Engineer: The target is the FPL domain of Arabidopsis thaliana TRANSPARENT TESTA 9.

Target sequence: LRSIAEILTYGDQHDPLFFEFFMEKQVMGEFVRILRVSKTVTVSVQLLQTMSIMIQNLKSEQAIYYLFSNEYVNYLITYTFDFQHEELLSYYISFLRAVSGKLNKHTISLLLKTENDVVVSFPLYVEGIQFAFHEENMIRTAVRALTLNVY

Starting minibinder: SRSERIAALRAELERVAAEGGSKKDDFRLLILMLEILIEALEGDPPSPEIEEIIRVLEEFIDDAREAIANN

The two are predicted to dock like this:
């Protein structure tokens, strides 16, 4: 088996140390554990902000592929946050936009749910449409950008 | 106070993000984000599970600092 470092250097020459750290330490798994344990709005907001910034900073297709190949991103997309808090909703929409901005023809299948080679769900698209009619102008703008990136 | 510490860390995060540009900045941003997350978690009711999460996040910070020092 090729090492993680060899895979990174084969396909990407940008930020290999940051991506290797991210993969080796399984940072996403810890973030999911935080959501299961903590119900505090401040923690949820900070976690969504952290995830959005980290996704935006991943530049290699291999890093994005690894991040999206785990169920963690779909878990966050489908997680039921307390959206009565407008700040939390705003950070959640920003998270969805960050994820959609990293999709391309090679990575989009990682966020689809399939059964017997048939697509049965696309959680990012489902959540994006759900917020399309939100009155907050910034949220509507983010959802439109999300749907254009997917389609 | 925790609120003030979080606000100070967020201000530093915004400053580092605005400067941009280097691979070391990715690790510096991560360290700041983890520090803010730890401060937020310390506002939760204490539990063994919260304490373990904080220990793991502190280990991530230590490892990120080592990565910066070695590069």
């Amino acid at each position: 088996l090729r090492s993680i470092a060899e895979i990174l250097t084969y396909g990407d020459q940008h930020d290999p140390l940051f991506f290797e750290f991210f993969m080796e330490k399984q940072v996403m798994g810890e973030f999911v554990r935080i959501l299961r344990v903590s119900k505090t709005v401040t923690v949820s907001v900070q976690l969504l902000q952290t995830m959005s910034i980290m996704i935006q900073n991943l530049k290699s297709e291999q890093a994005i592929y690894y991040l999206f190949s785990n169920e963690y991103v779909n878990y966050l997309i489908t997680y039921t946050f307390d959206f009565q808090h407008e700040e939390l909703l705003s950070y959640y929409i920003s998270f969805l936009r960050a994820v959609s901005g990293k999709l391309n023809k090679h990575t989009i299948s990682l966020l689809l749910k399939t059964e017997n080679d048939v697509v049965v769900s696309f959680p990012l698209y489902v959540e994006g449409i759900q917020f399309a009619f939100h009155e907050e102008n910034m949220i509507r703008t983010a959802v439109r950008a999300l749907t254009l990136n997917v389609y | 106070s925790r609120s003030e510490r979080i606000a100070a860390l967020r201000a530093e995060l915004e400053r580092v993000a605005a400067e941009g540009g280097s691979k070391k900045d990715d690790f510096r941003l991560l360290i700041l984000m983890l520090e803010i997350l730890i401060e937020a978690l310390e506002g939760d009711p204490p539990s063994p599970e919260i304490e373990e999460i904080i220990r793991v996040l502190e280990e991530f910070i230590d490892d990120a600092r080592e990565a910066i020092a070695n590069n």

Analyst: Every structure and effect on binding here is a computed estimate, not a measurement.

Engineer: The first trial pairs G20N with K23P. Binder Gly20, in a loop, has no lasting contact, and Lys23, in helix 2, grazes target Asp15. Might this variant be expected to bind more poorly?

Analyst: No, it is predicted to bind better and becomes the parent. Pro23 rests against target His14 and Asp15, while Asn20 brushes target Lys59. Proline may steady the start of the helix, but neither mutation can be credited alone.

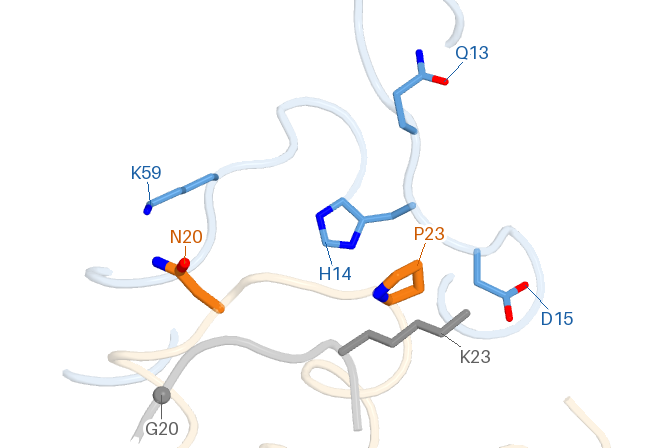
G20N and K23P near target His14, Asp15 and Lys59, with old side chains gray, new ones orange and target residues blue. Throughout, dashed lines are the polar contacts of just the one model drawn; the discussion ignores those that don't recur across predictions.

Engineer: Next come P23H and A40I in helix 2. Pro23 touches target His14 and Asp15, and Ala40 meets target Thr42, Val43 and Gln46. Would this variant be preferred over the parent?

Analyst: No, the parent is predicted to bind better. His23 hydrogen-bonds to target Asp15 and the Asp12 backbone, while Ile40 loses target Val43. Either mutation could be responsible.

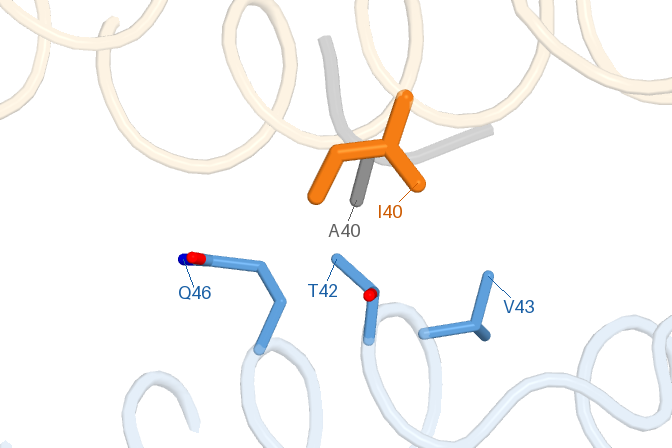
A40I beside target Thr42, Val43 and Gln46.

Engineer: Binder Asp26, in helix 2, hydrogen-bonds to target His14 and lies against Phe18. Could D26E weaken the interaction?

Analyst: Unlikely; predicted binding is similar, so the parent stays. The longer Glu26 keeps target Phe18 but loses the hydrogen bond, suggesting that bond matters little.

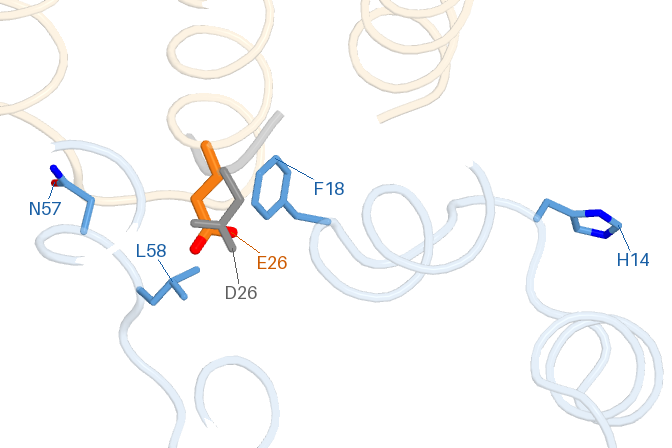
D26E near target His14 and Phe18.

Engineer: Now D26E comes with P23V, changing both of those neighbors of target His14. Does this variant retain less affinity?

Analyst: No, its predicted affinity is about the same, and the parent stands. Val23 touches target Asp15, while Glu26 keeps target Phe18 but approaches Asp15's like charge. Proline appears replaceable here.

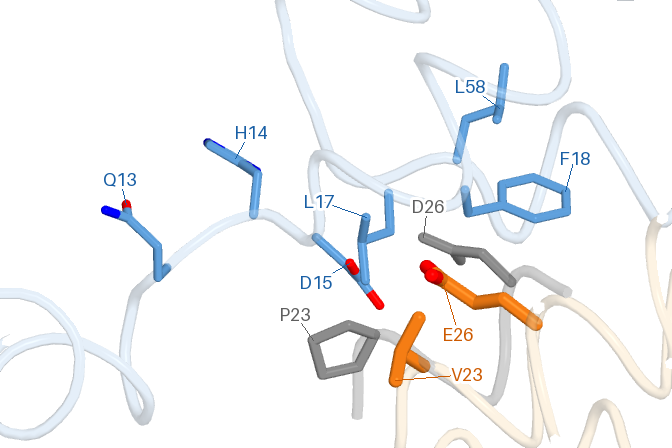
P23V and D26E near target His14, Asp15 and Phe18.

Engineer: Binder Arg10, in helix 1, hydrogen-bonds to target Gln46 and Thr50 and touches Gln49. Would R10M, with A40I beside target Thr42, Val43 and Gln46, disrupt binding?

Analyst: No, modelled binding looks undisturbed, though neither mutation is kept. Met10 only skims the two target glutamines, and Ile40 holds all three of alanine's contacts. Arginine's hydrogen bonds seem dispensable.

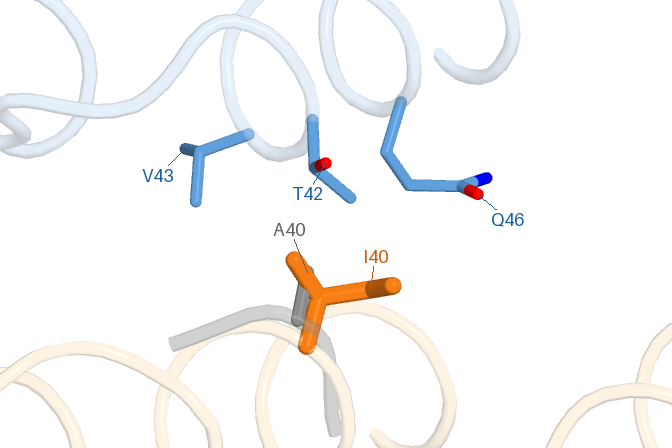
A40I with target Thr42, Val43 and Gln46.

Engineer: What happens if we go with R10G and F27H? That removes the same arginine, plus a helix 2 ring lying against target Leu17, Phe18 and Phe21.

Analyst: Predicted binding is roughly unchanged, so the parent remains. Gly10 makes no stable contact, and His27 keeps target Leu17 and Phe21. A smaller, more polar ring may cover enough of this hydrophobic patch, although one mutation could mask the other.

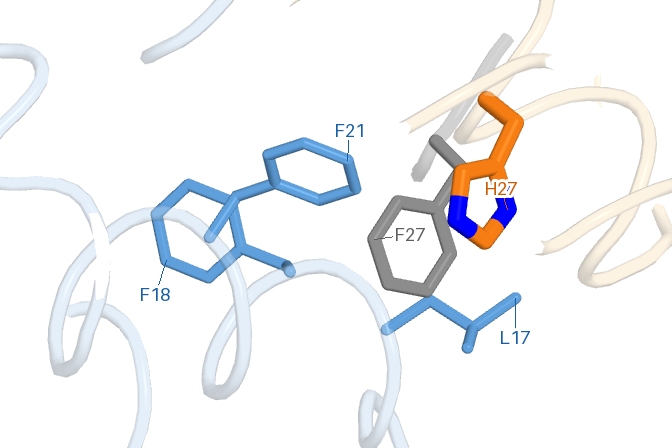
F27H beside target Leu17, Phe18 and Phe21.

Engineer: F27V changes that ring again, alongside L41M in helix 2, where leucine touches target Ile34 and Val43. Might this variant bind more poorly?

Analyst: No, similar binding is expected, and the parent stays. Val27 meets target His14, Leu17 and Phe18, and Met41 keeps leucine's partners. Both remain hydrophobic, which probably suits these surfaces.

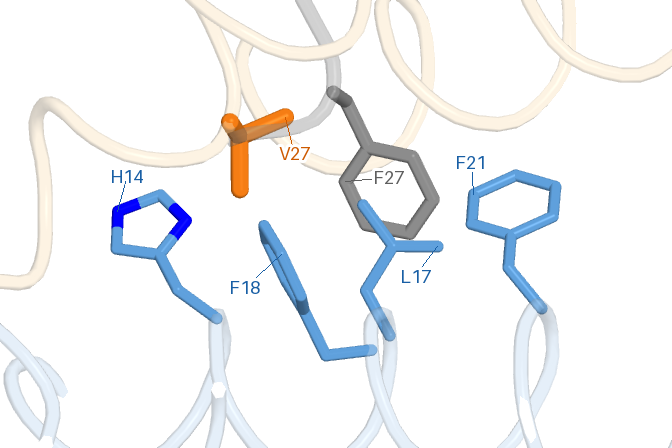
F27V among target His14, Leu17, Phe18 and Phe21.

Engineer: Binder Glu49, in helix 3, leans on target Val37. Would E49Y be preferred over the parent?

Analyst: No, neither is predicted to bind better, so it isn't adopted. Tyr49 touches the same valine, and its ring apparently finds nothing more to cover.

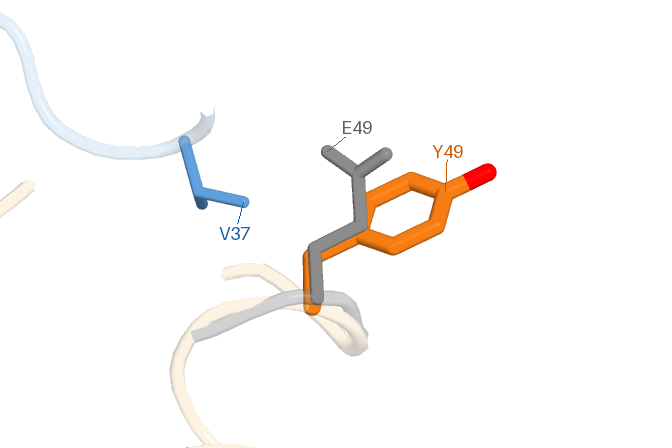
E49Y beside target Val37.

Engineer: Back to binder Pro23, against target His14 and Asp15. Could P23N alone weaken the interaction?

Analyst: Yes, weaker binding is predicted, so proline stays. Asn23 hydrogen-bonds to target Asp15 but leaves His14. Valine also left His14 without evident cost, so that loss doesn't explain the result.

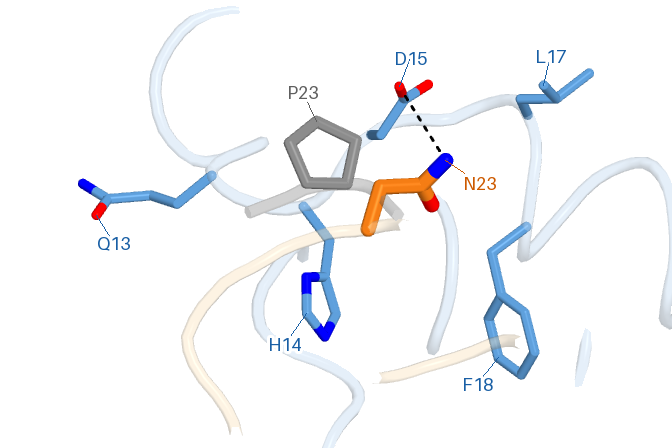
P23N near target His14 and Asp15.

Engineer: Binder Met33, in helix 2, nestles against target Phe31, Thr50 and Met54. Does M33Q retain less affinity?

Analyst: No, computed affinity is about the same, and the parent is kept. Gln33 hydrogen-bonds to target Gln46 and Thr50 and touches target Gln49 and Ile53. These polar bonds may offset the lost hydrophobic packing.

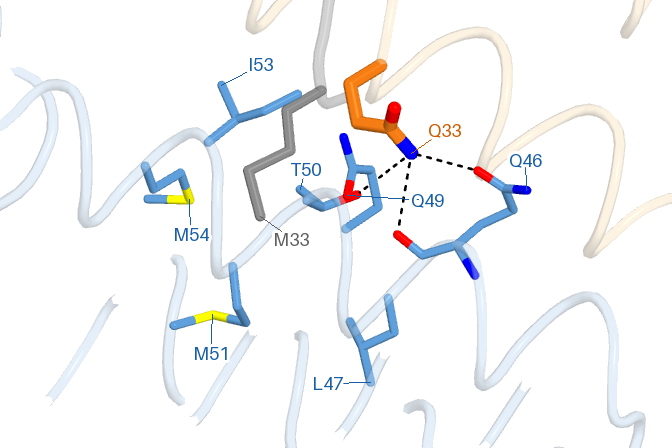
M33Q among target Gln46, Gln49, Thr50, Ile53 and Met54.

Engineer: Binder Leu37, in helix 2, contacts target Phe31, Gln46 and Leu47. Binder Ile53, in helix 3, contacts target Arg33, Ile34 and Val37. Would L37M with I53K disrupt binding?

Analyst: No, predicted binding holds level, and neither is carried forward. Both positions keep their partners. Lys53 adds a salt bridge to target Glu30 but nears the positive Arg33, so the charge effects may cancel.

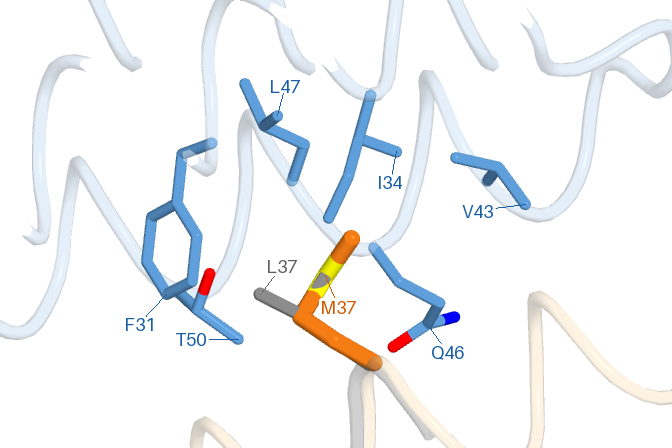
L37M near target Phe31, Gln46 and Leu47.

Engineer: What happens with P23E, replacing the proline beside target His14 and Asp15?

Analyst: Little changes in predicted binding, so the parent stands. Glu23 shifts onto target Pro16 and Leu17 and hydrogen-bonds to the backbone of Leu17 and Phe18, perhaps making up for proline's contacts.

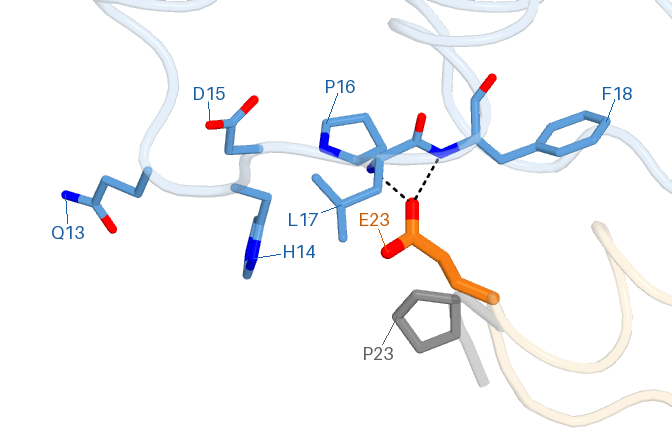
P23E near target Asp15, Pro16, Leu17 and Phe18.

Engineer: Next are A18S and L57D. Binder Ala18, in helix 1, has no lasting contact, while Leu57, in helix 3, touches target Ile34. Might this variant bind more poorly?

Analyst: No, better binding is expected, and it becomes the parent. Ser18 stays clear of the target, and Asp57 sits against target Glu30 despite their like charges. Those contacts don't explain the gain. Shifts elsewhere, such as binder Asn20 bonding to the target Asn57 backbone, may contribute, and neither mutation is tested alone.

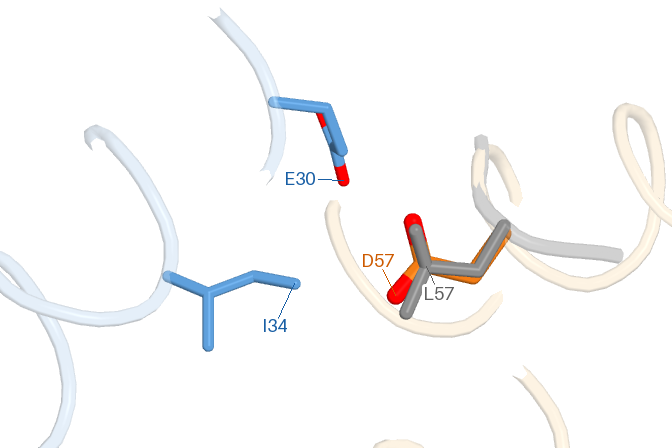
L57D near target Glu30 and Ile34.

Engineer: In this parent, Met33 touches target Phe31, Thr50, Met51 and Met54, and Ala40 touches target Val43. Would M33W with A40L be preferred?

Analyst: No, the parent is predicted to bind far better. The variant cannot be placed reliably on the target, so its contacts are unknown. Two larger side chains on one helix face may prevent a close fit, though either might do so alone.

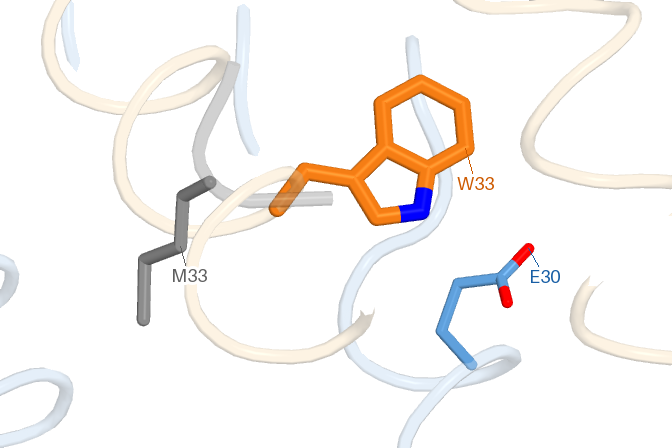
M33W, with the parent overlaid on the variant's pose and target Glu30 drawn.

Engineer: Binder Arg10 now hydrogen-bonds to target Gln46 and Gln49. Could R10G alone weaken the interaction?

Analyst: Unlikely; it is predicted to strengthen it slightly, and it is kept. Gly10 has no persistent contact, while binder Leu29 picks up target Leu58. Removing the long side chain may let the helices settle a little differently. The earlier paired replacements of Arg10 also suggest its bonds add little.

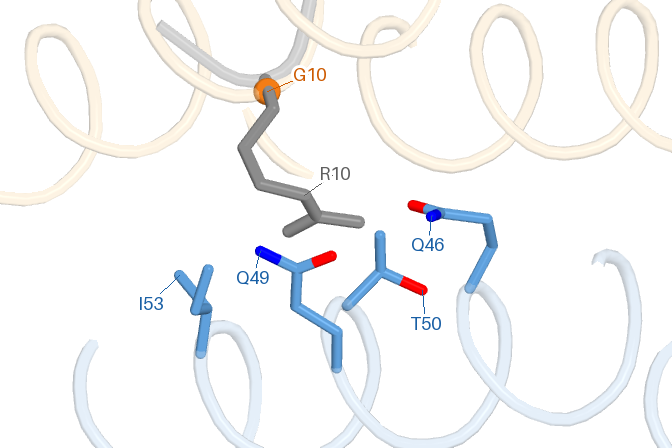
R10G near target Gln46, Gln49, Thr50 and Ile53.

Engineer: Which design is best overall?

Analyst: The one carrying R10G, A18S, G20N, K23P and L57D, which is predicted to bind far better than the start.

Its sequence: SRSERIAALGAELERVASENGSPKDDFRLLILMLEILIEALEGDPPSPEIEEIIRVDEEFIDDAREAIANN

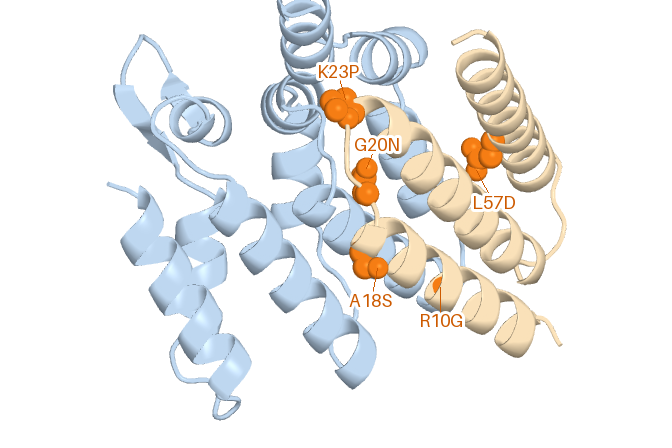
The final complex, with the target pale blue, the binder pale orange and side chains that differ from the start as orange spheres.

Engineer: What does this target want from a binder?

Analyst: The predictions favor a largely hydrophobic face on helix 2. Binder Phe27 and Leu30 cover target Phe18 and Phe21, binder Met33 and Leu37 meet target Phe31, and binder Ala40 and Leu41 meet target Val43. Helix 3 lays Ile50 and Ile53 on target Val37, and Phe60 on target Val27. At the edges, binder Asp44 hydrogen-bonds to target Ser38 and Thr40, and binder Asp63 pairs with target Lys25, though neither aspartate is varied.

Moderate swaps look tolerated, including methionine at binder positions 37 and 41 and glutamine at 33. The predicted gains come from Asn20 with Pro23, Ser18 with Asp57 and, slightly, Gly10. The predictions disfavor asparagine at 23, histidine there combined with Ile40, and above all the combined bulk of Trp33 and Leu40.